Engineer: The target is a DUF424 domain-containing protein from Euryarchaeota, and the binder is an antibody Fv, numbered sequentially along each chain.

Target sequence: MEEMRDTMYLKVHRIRGEVMVAVCDSELLGKTFDEGALSLTVEEAFFGEEVATVREVAEALAGASIANMVGEKAVACGIETKCIDGRNILKIDGVPTAQMVRM

Starting design: VH: QVQLQESGAGLVKPSETLSLTCGVAGGSILLGYSSWIRQPPGKGLEWIGEIGYFGLITYNPSLKSRVTISVDTSKSQFSLKLSSVTAADTAVYYCARTDEHHLSRRYLEYWGQGTLVTVSS VL: DIQMTQSPSILSASVGDRVTITCRASQSISNNLAWYQQKPGKAPTLVIYDASTLQSGVPSRFSGTESGTEFTLTISSLQPDDFATYYCQQYYSYPPTFGQGTKLEIK

Co-folded model of the target and the binder:
Amino acid sequence: MEEMRDTMYLKVHRIRGEVMVAVCDSELLGKTFDEGALSLTVEEAFFGEEVATVREVAEALAGASIANMVGEKAVACGIETKCIDGRNILKIDGVPTAQMVRM
Amino acid sequence: QVQLQESGAGLVKPSETLSLTCGVAGGSILLGYSSWIRQPPGKGLEWIGEIGYFGLITYNPSLKSRVTISVDTSKSQFSLKLSSVTAADTAVYYCARTDEHHLSRRYLEYWGQGTLVTVSS
Amino acid sequence: DIQMTQSPSILSASVGDRVTITCRASQSISNNLAWYQQKPGKAPTLVIYDASTLQSGVPSRFSGTESGTEFTLTISSLQPDDFATYYCQQYYSYPPTFGQGTKLEIK
């Protein structure tokens, strides 16, 4: 299934009343992407090594006050759940990334 | 309540790597933007780069070939490495943060006290 | 890069004076402008953000205004504690850039 554990990594951070969700495509963990003055390292500390299904990612994004999504699959989940607008996607070295912050 | 403290060696030999760490107390690195700024003695301020939510790093284009910013969330620290230093890199180095509850990067609200790094033989 | 040009570079003034420091951006930056105060041997401290909003704890004698790409910091009645170097900083686009500074000295 495309929802198997190697599709995406999901980490939920609960800090001082905020629910922060980090999601990345599984193949991106530990990699660094550079373009111009931008650099993104998909760090284990932020994104973790716990795999998640699309459903689990969608549920986490729905409960998030802050979210970061890195990779085609992670960003697609953000769009499908209406967590982000497709116009708010930044590409770094061809890798889509998006942030959501709820007021 | 946010407190920042720079640490690292104050003397670095030319061609070596300058390495600094900023400890963050009273806030979370994951909730905001953390920046490095430097000021050569008697001169103005230069923004080096920042690490934002979830590790998005933006560097000053003038320095990006030599600079690495990193984070250790377990220690509540973020770090600066500047390679191939010369006397021109002698400066007071500051870490700074935007308020952790601000959702966009606007200004530098909290500053560490600064640490002088001298590049000398 | 957006250049921030401060004037004057050095300003001599007496306690009680009204002083004005100017910062000009090389392009439009909306209201994305901050002012910092720095005393010798100390880190900068935030005075004003969003061009005109006073940071918490800053005395009301400080004010900021904008007109187009020109930004002004005004101290209405200068106090001994206000002698310092002042920097403007834009945060409209990367990289954030600072003005070269204005040193406010006792006459």

How does it sit?

Analyst: The structures are computed, so every binding effect is a prediction rather than a measurement. Heavy-chain residues make the contacts, with no light-chain contribution evident. In CDR-H2, Ile57 and Tyr59 form backbone hydrogen bonds with target Ser39 and Ala37, while Phe54 nestles among target residues including Met20, Phe47, Ile66 and Asn68. In CDR-H1, Leu30 and Leu31 cover target Ile15. In CDR-H3, Glu100 forms a salt bridge with target Arg16, and Leu103 rests on target Val101.

Engineer: Taking that as the reference, how would you classify heavy-chain Phe54Tyr/Gly55Val/Leu56Asn?

Analyst: Affinity-reducing, by prediction. The mutant has no reliable pose, so its new contacts are unknown. A hydroxyl in Phe54's largely nonpolar site, bulk at Gly55, or the loss of Leu56 against target Leu40 could each be responsible.

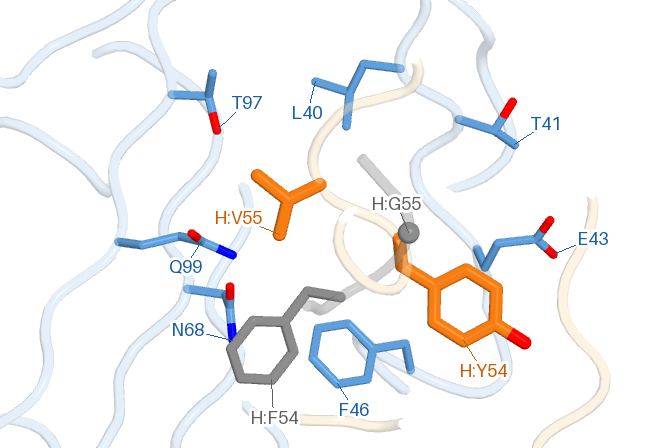
Heavy-chain Phe54Tyr/Gly55Val, with old side chains gray, new ones orange, and target residues including Thr41, Phe46 and Asn68 blue. Here and below, any dashes link polar atoms that lie close in one sampled model; the text counts only contacts that most of the models share.

Engineer: Is heavy-chain Tyr53Phe/Ile57Leu/Thr58Asn harmful or helpful?

Analyst: Very harmful in the model, with no convincing placement. The original residues lie against target Ile66, Ser39 and Leu38, respectively. Losing two beta-branched residues may unsettle the strand that pairs with the target, though no replacement is isolated.

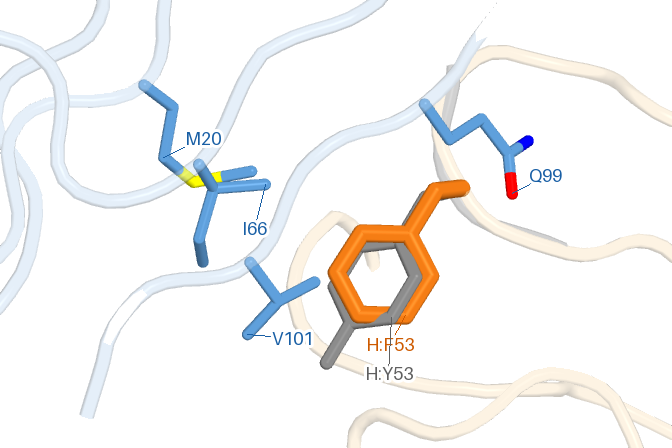
Heavy-chain Tyr53Phe with target Met20, Ile66, Gln99 and Val101.

Engineer: Your verdict on heavy-chain His101Lys: tighter, looser or the same?

Analyst: Tighter, by prediction, and it becomes the reference. Histidine only grazes target Arg16 and Glu18. Lysine forms a salt bridge with target Glu18, lies against Val101 and hydrogen-bonds to the Arg102 backbone. Its reach and charge plausibly outweigh a lost contact between heavy-chain Phe54 and target Ala22.

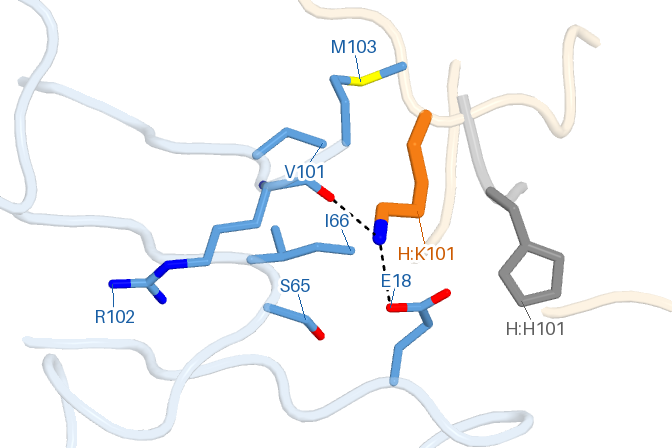
Heavy-chain His101Lys with target Glu18, Val101 and Arg102, the old binder overlaid on the new pose.

Engineer: Describe the change in affinity with heavy-chain Leu30Ile/Leu56Thr.

Analyst: Predicted affinity falls sharply, and the pose becomes uncertain. Leu30 fits against target His13, Ile15 and Phe46, while Leu56 skims target Leu38, Leu40 and Ile92. Altered branching at the first or a shorter, polar side chain at the second may spoil the fit.

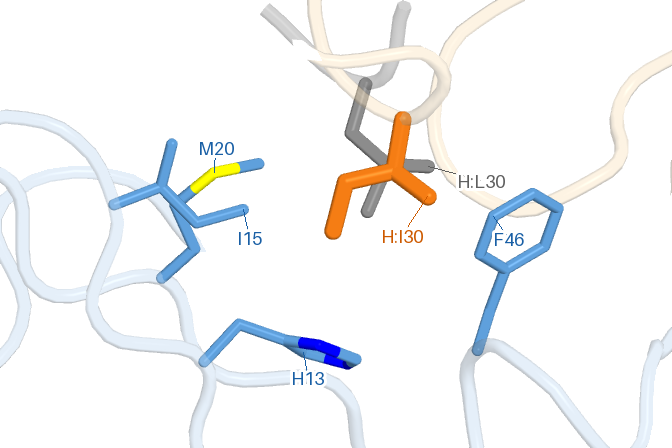
Heavy-chain Leu30Ile with target His13, Ile15, Met20 and Phe46.

Engineer: Does heavy-chain Leu103Gly improve or worsen binding?

Analyst: It greatly worsens predicted binding. Leucine covers target Gln99 and Val101, whereas glycine makes no lasting contact, and heavy-chain Lys101 also leaves Val101. A new backbone hydrogen bond between heavy-chain Gly55 and target Thr41 does not compensate. Covering that valine appears important.

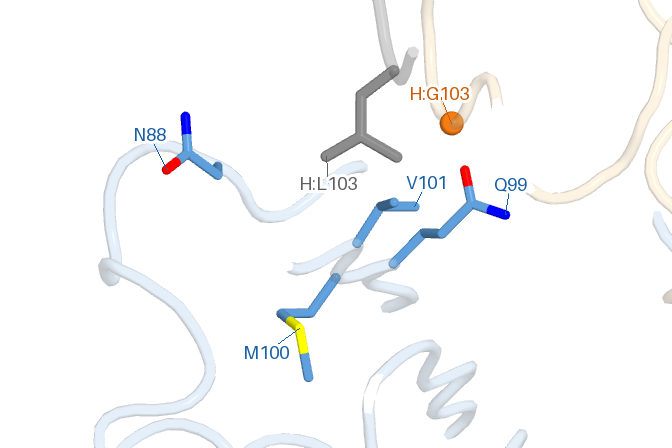
Heavy-chain Leu103Gly with target Gln99, Met100 and Val101.

Engineer: What would you expect from heavy-chain Leu56Gln/Lys101Arg?

Analyst: Expect much weaker binding, with no dependable pose. Glutamine brings an amide beside target Leu38, Leu40 and Ile92. Arginine keeps the charge but may not reproduce lysine's geometry at target Glu18. Their effects cannot be separated.

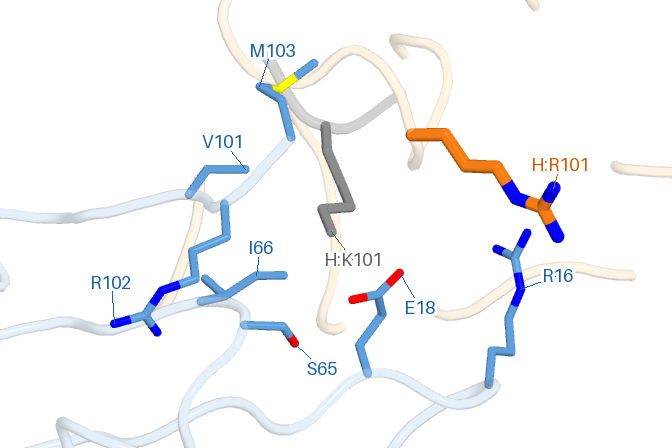
Heavy-chain Lys101Arg overlaid on the earlier pose, with target Glu18, Val101 and Arg102.

Engineer: How would you classify heavy-chain Leu30Lys/Tyr53Pro?

Analyst: Strongly affinity-reducing in the prediction, which finds no settled arrangement. Lysine puts a charge where Leu30 meets target His13, Ile15 and Phe46. Proline removes the ring lying on target Met20 and Ile66 and constrains the backbone. Either could be at fault.

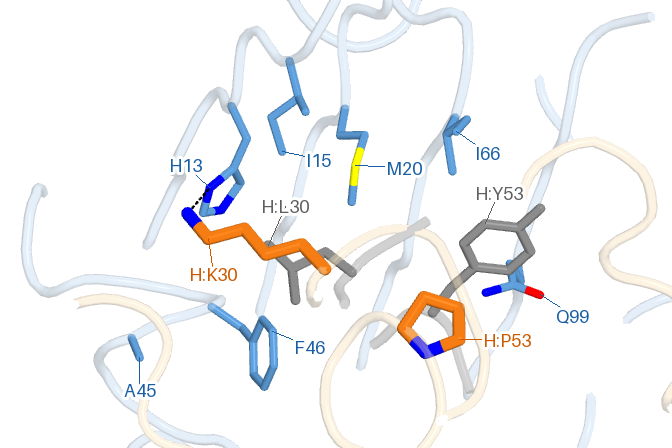
Heavy-chain Leu30Lys/Tyr53Pro with target His13, Ile15, Met20, Phe46 and Ile66.

Engineer: Is heavy-chain Leu56Lys harmful or helpful?

Analyst: Very harmful to the modeled complex, whose geometry becomes unclear. Although leucine only brushes target Leu38, Leu40 and Ile92, this single replacement shows that the position matters. The patch probably disfavors polar groups, consistent with the asparagine, threonine and glutamine mutants.

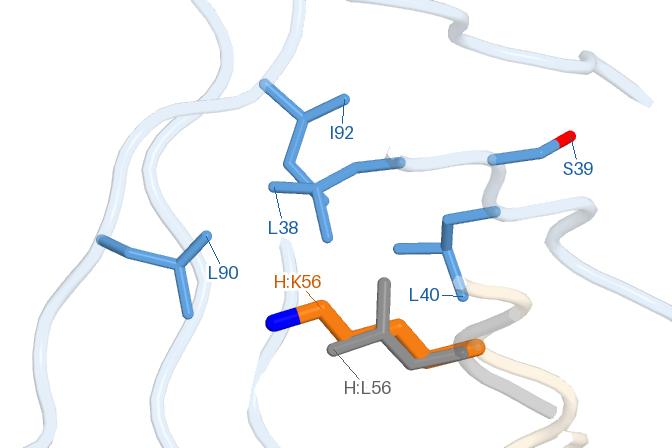
Heavy-chain Leu56Lys overlaid on the earlier pose, with target Leu38, Leu40, Leu90 and Ile92.

Engineer: Tighter, looser or the same with heavy-chain Ser28Arg?

Analyst: Predicted to be far looser, with no trustworthy placement. Serine hardly reaches target Ile15, so lost contacts do not explain it. Arginine might crowd the site or repel nearby target Arg16.

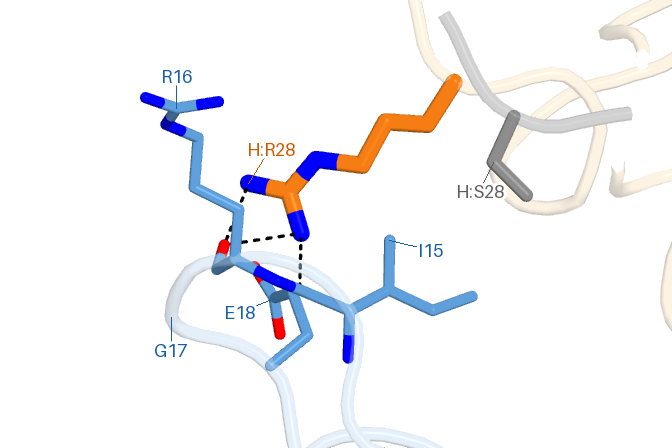
Heavy-chain Ser28Arg with target Ile15, Arg16, Gly17 and Glu18.

Engineer: How does affinity change with heavy-chain Gly52Ala/Tyr53Ala/Lys101Glu?

Analyst: Predicted affinity rises, making this the reference. Position 52 stays off the target, and Ala53 meets target Phe46 where tyrosine met Met20 and Ile66. Glu101 gives up lysine's contacts and merely grazes target Met103, while heavy-chain Leu103 leaves target Gln99. In exchange, heavy-chain Gly55 gains a backbone hydrogen bond with target Thr41, Leu56 settles on target Leu90, and Glu100 forms its salt bridge with target Arg16 again. The binder seems to reseat, but no single replacement can take the credit.

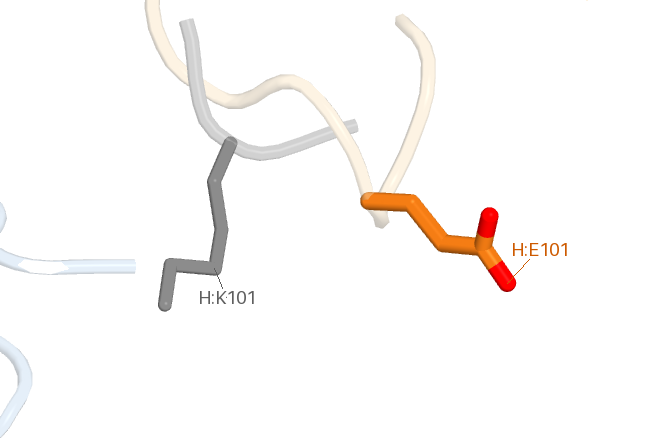
Heavy-chain Lys101Glu, the old binder overlaid on the new pose, with no target residue near enough to draw.

Engineer: Does heavy-chain Ala53Pro/Arg105Lys improve or worsen binding?

Analyst: It worsens modeled binding considerably. Proline only skims target Phe46, and neither residue at 105 holds a contact. The bond to target Thr41 and the packing against target Leu90 and Met103 disappear, though the heavy-chain Gly26 backbone gains a hydrogen bond to target Arg16. Proline may distort CDR-H2, but it is not isolated here.

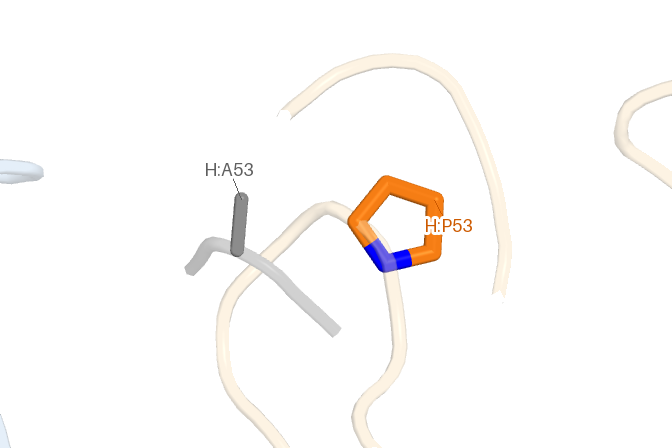
Heavy-chain Ala53Pro, the old binder overlaid on the new pose, with no target residue within drawing range.

Engineer: What would you expect from heavy-chain Ser28Leu/Gly55Ile/Glu100Asn?

Analyst: Expect far weaker binding, with the pose unresolved. Isoleucine adds bulk where Gly55 bonds to the target Thr41 backbone, and asparagine removes the charge that pairs with target Arg16. Leucine also enlarges a residue beside target Ile15. Any of these could contribute.

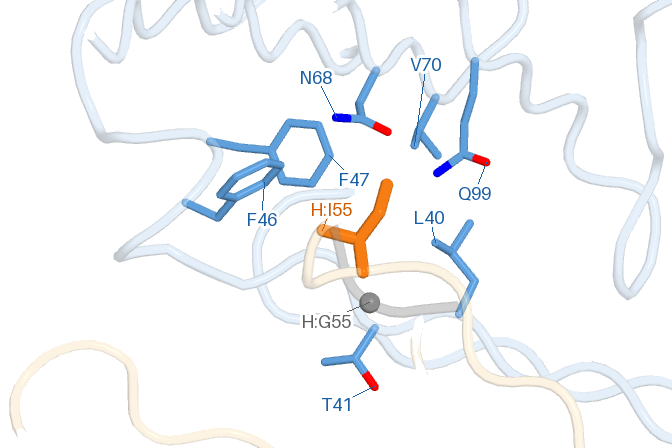
Heavy-chain Gly55Ile with target Leu40, Thr41, Phe46 and Phe47.

Engineer: How would you classify heavy-chain Leu103Pro/Ser104Asp?

Analyst: Affinity-enhancing in the model, so it becomes the reference. Proline keeps leucine's contacts with target Val101 and Met103 but not Ile66. Aspartate lies against Val101, where serine had no lasting contact, and heavy-chain Ile57 loses its packing on target Ser39. A stiffer loop or fuller coverage of the valine may explain the pair's gain.

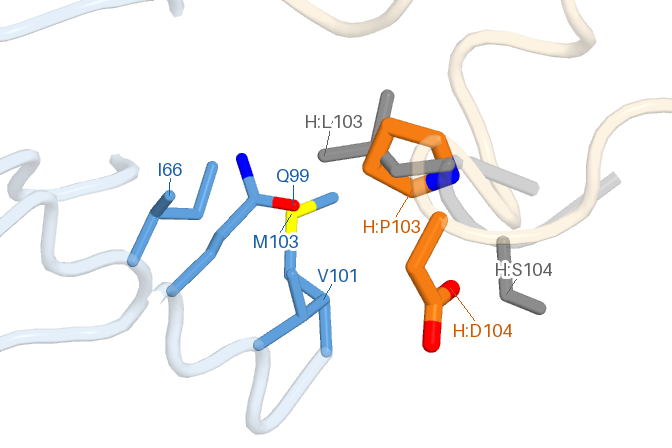
Heavy-chain Leu103Pro/Ser104Asp with target Ile66, Gln99, Val101 and Met103.

Engineer: Is heavy-chain Phe54Thr/Pro103Tyr harmful or helpful?

Analyst: Harmful, by prediction. Threonine keeps target Phe46 and Asn68 but loses Phe47. Tyrosine only brushes target Gln99 and Val101, and heavy-chain Asp104 leaves that valine. Added contacts with target Ser39 and Gly36 apparently cannot offset the lost nonpolar packing.

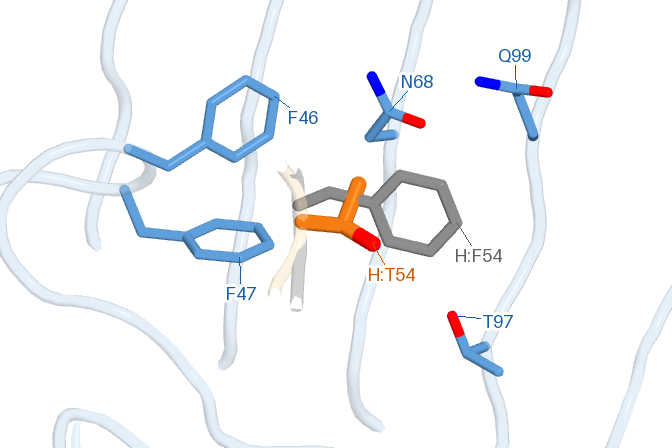
Heavy-chain Phe54Thr with target Phe46, Phe47 and Asn68.

Engineer: Your verdict on heavy-chain Leu30Gln/Leu31Trp/Gly55Tyr?

Analyst: Much looser in the prediction, with no clear docking arrangement. Both leucines cover target Ile15, and Gly55 bonds to target Thr41. Polarity at 30 or large rings at 31 and 55 could disrupt those close fits.

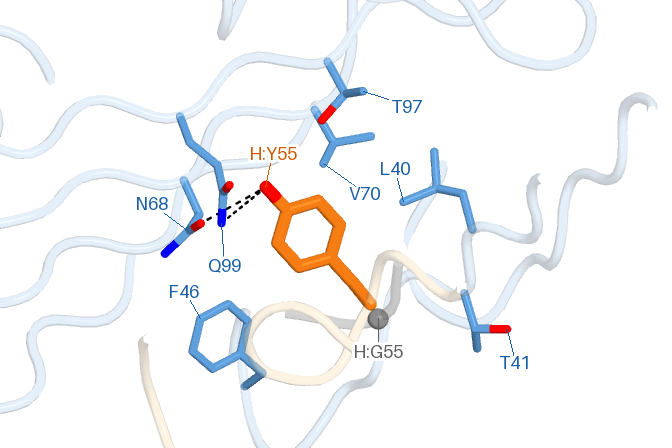
Heavy-chain Gly55Tyr with target Leu40, Thr41, Phe46 and Asn68.

Engineer: Which design is best overall, and what does this target want?

Analyst: The best carries heavy-chain Gly52Ala/Tyr53Ala/His101Glu/Leu103Pro/Ser104Asp relative to the start. It is predicted to bind far better, with a confidently modeled interface.

Final design: VH: QVQLQESGAGLVKPSETLSLTCGVAGGSILLGYSSWIRQPPGKGLEWIGEIAAFGLITYNPSLKSRVTISVDTSKSQFSLKLSSVTAADTAVYYCARTDEEHPDRRYLEYWGQGTLVTVSS VL: DIQMTQSPSILSASVGDRVTITCRASQSISNNLAWYQQKPGKAPTLVIYDASTLQSGVPSRFSGTESGTEFTLTISSLQPDDFATYYCQQYYSYPPTFGQGTKLEIK

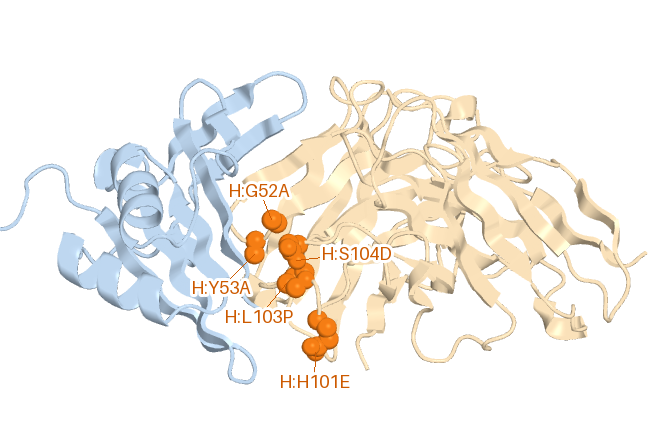
The final complex, with the target pale blue, the binder pale orange, and side chains that differ from the start as orange spheres.

The predictions favor a heavy-chain CDR-H2 whose Gly55, Ile57 and Tyr59 pair backbone to backbone with target Thr41, Ser39 and Ala37. Around it, they favor nonpolar side chains: Leu30 and Leu31 on target Ile15, a small Ala53 on target Phe46, an aromatic Phe54 reaching target Phe47, and Leu56 on target Leu90. In CDR-H3, they favor an acidic Glu100 opposite target Arg16, with Pro103 and Asp104 covering target Val101. The salt bridge from heavy-chain position 101 appears dispensable.

The clearest things to avoid, each from a single heavy-chain replacement, are arginine at 28, lysine at 56 and glycine at 103. Bulk at 55, proline at 53, and replacing Leu30 or Phe54 also look unfavorable, though that evidence comes only from combined mutants.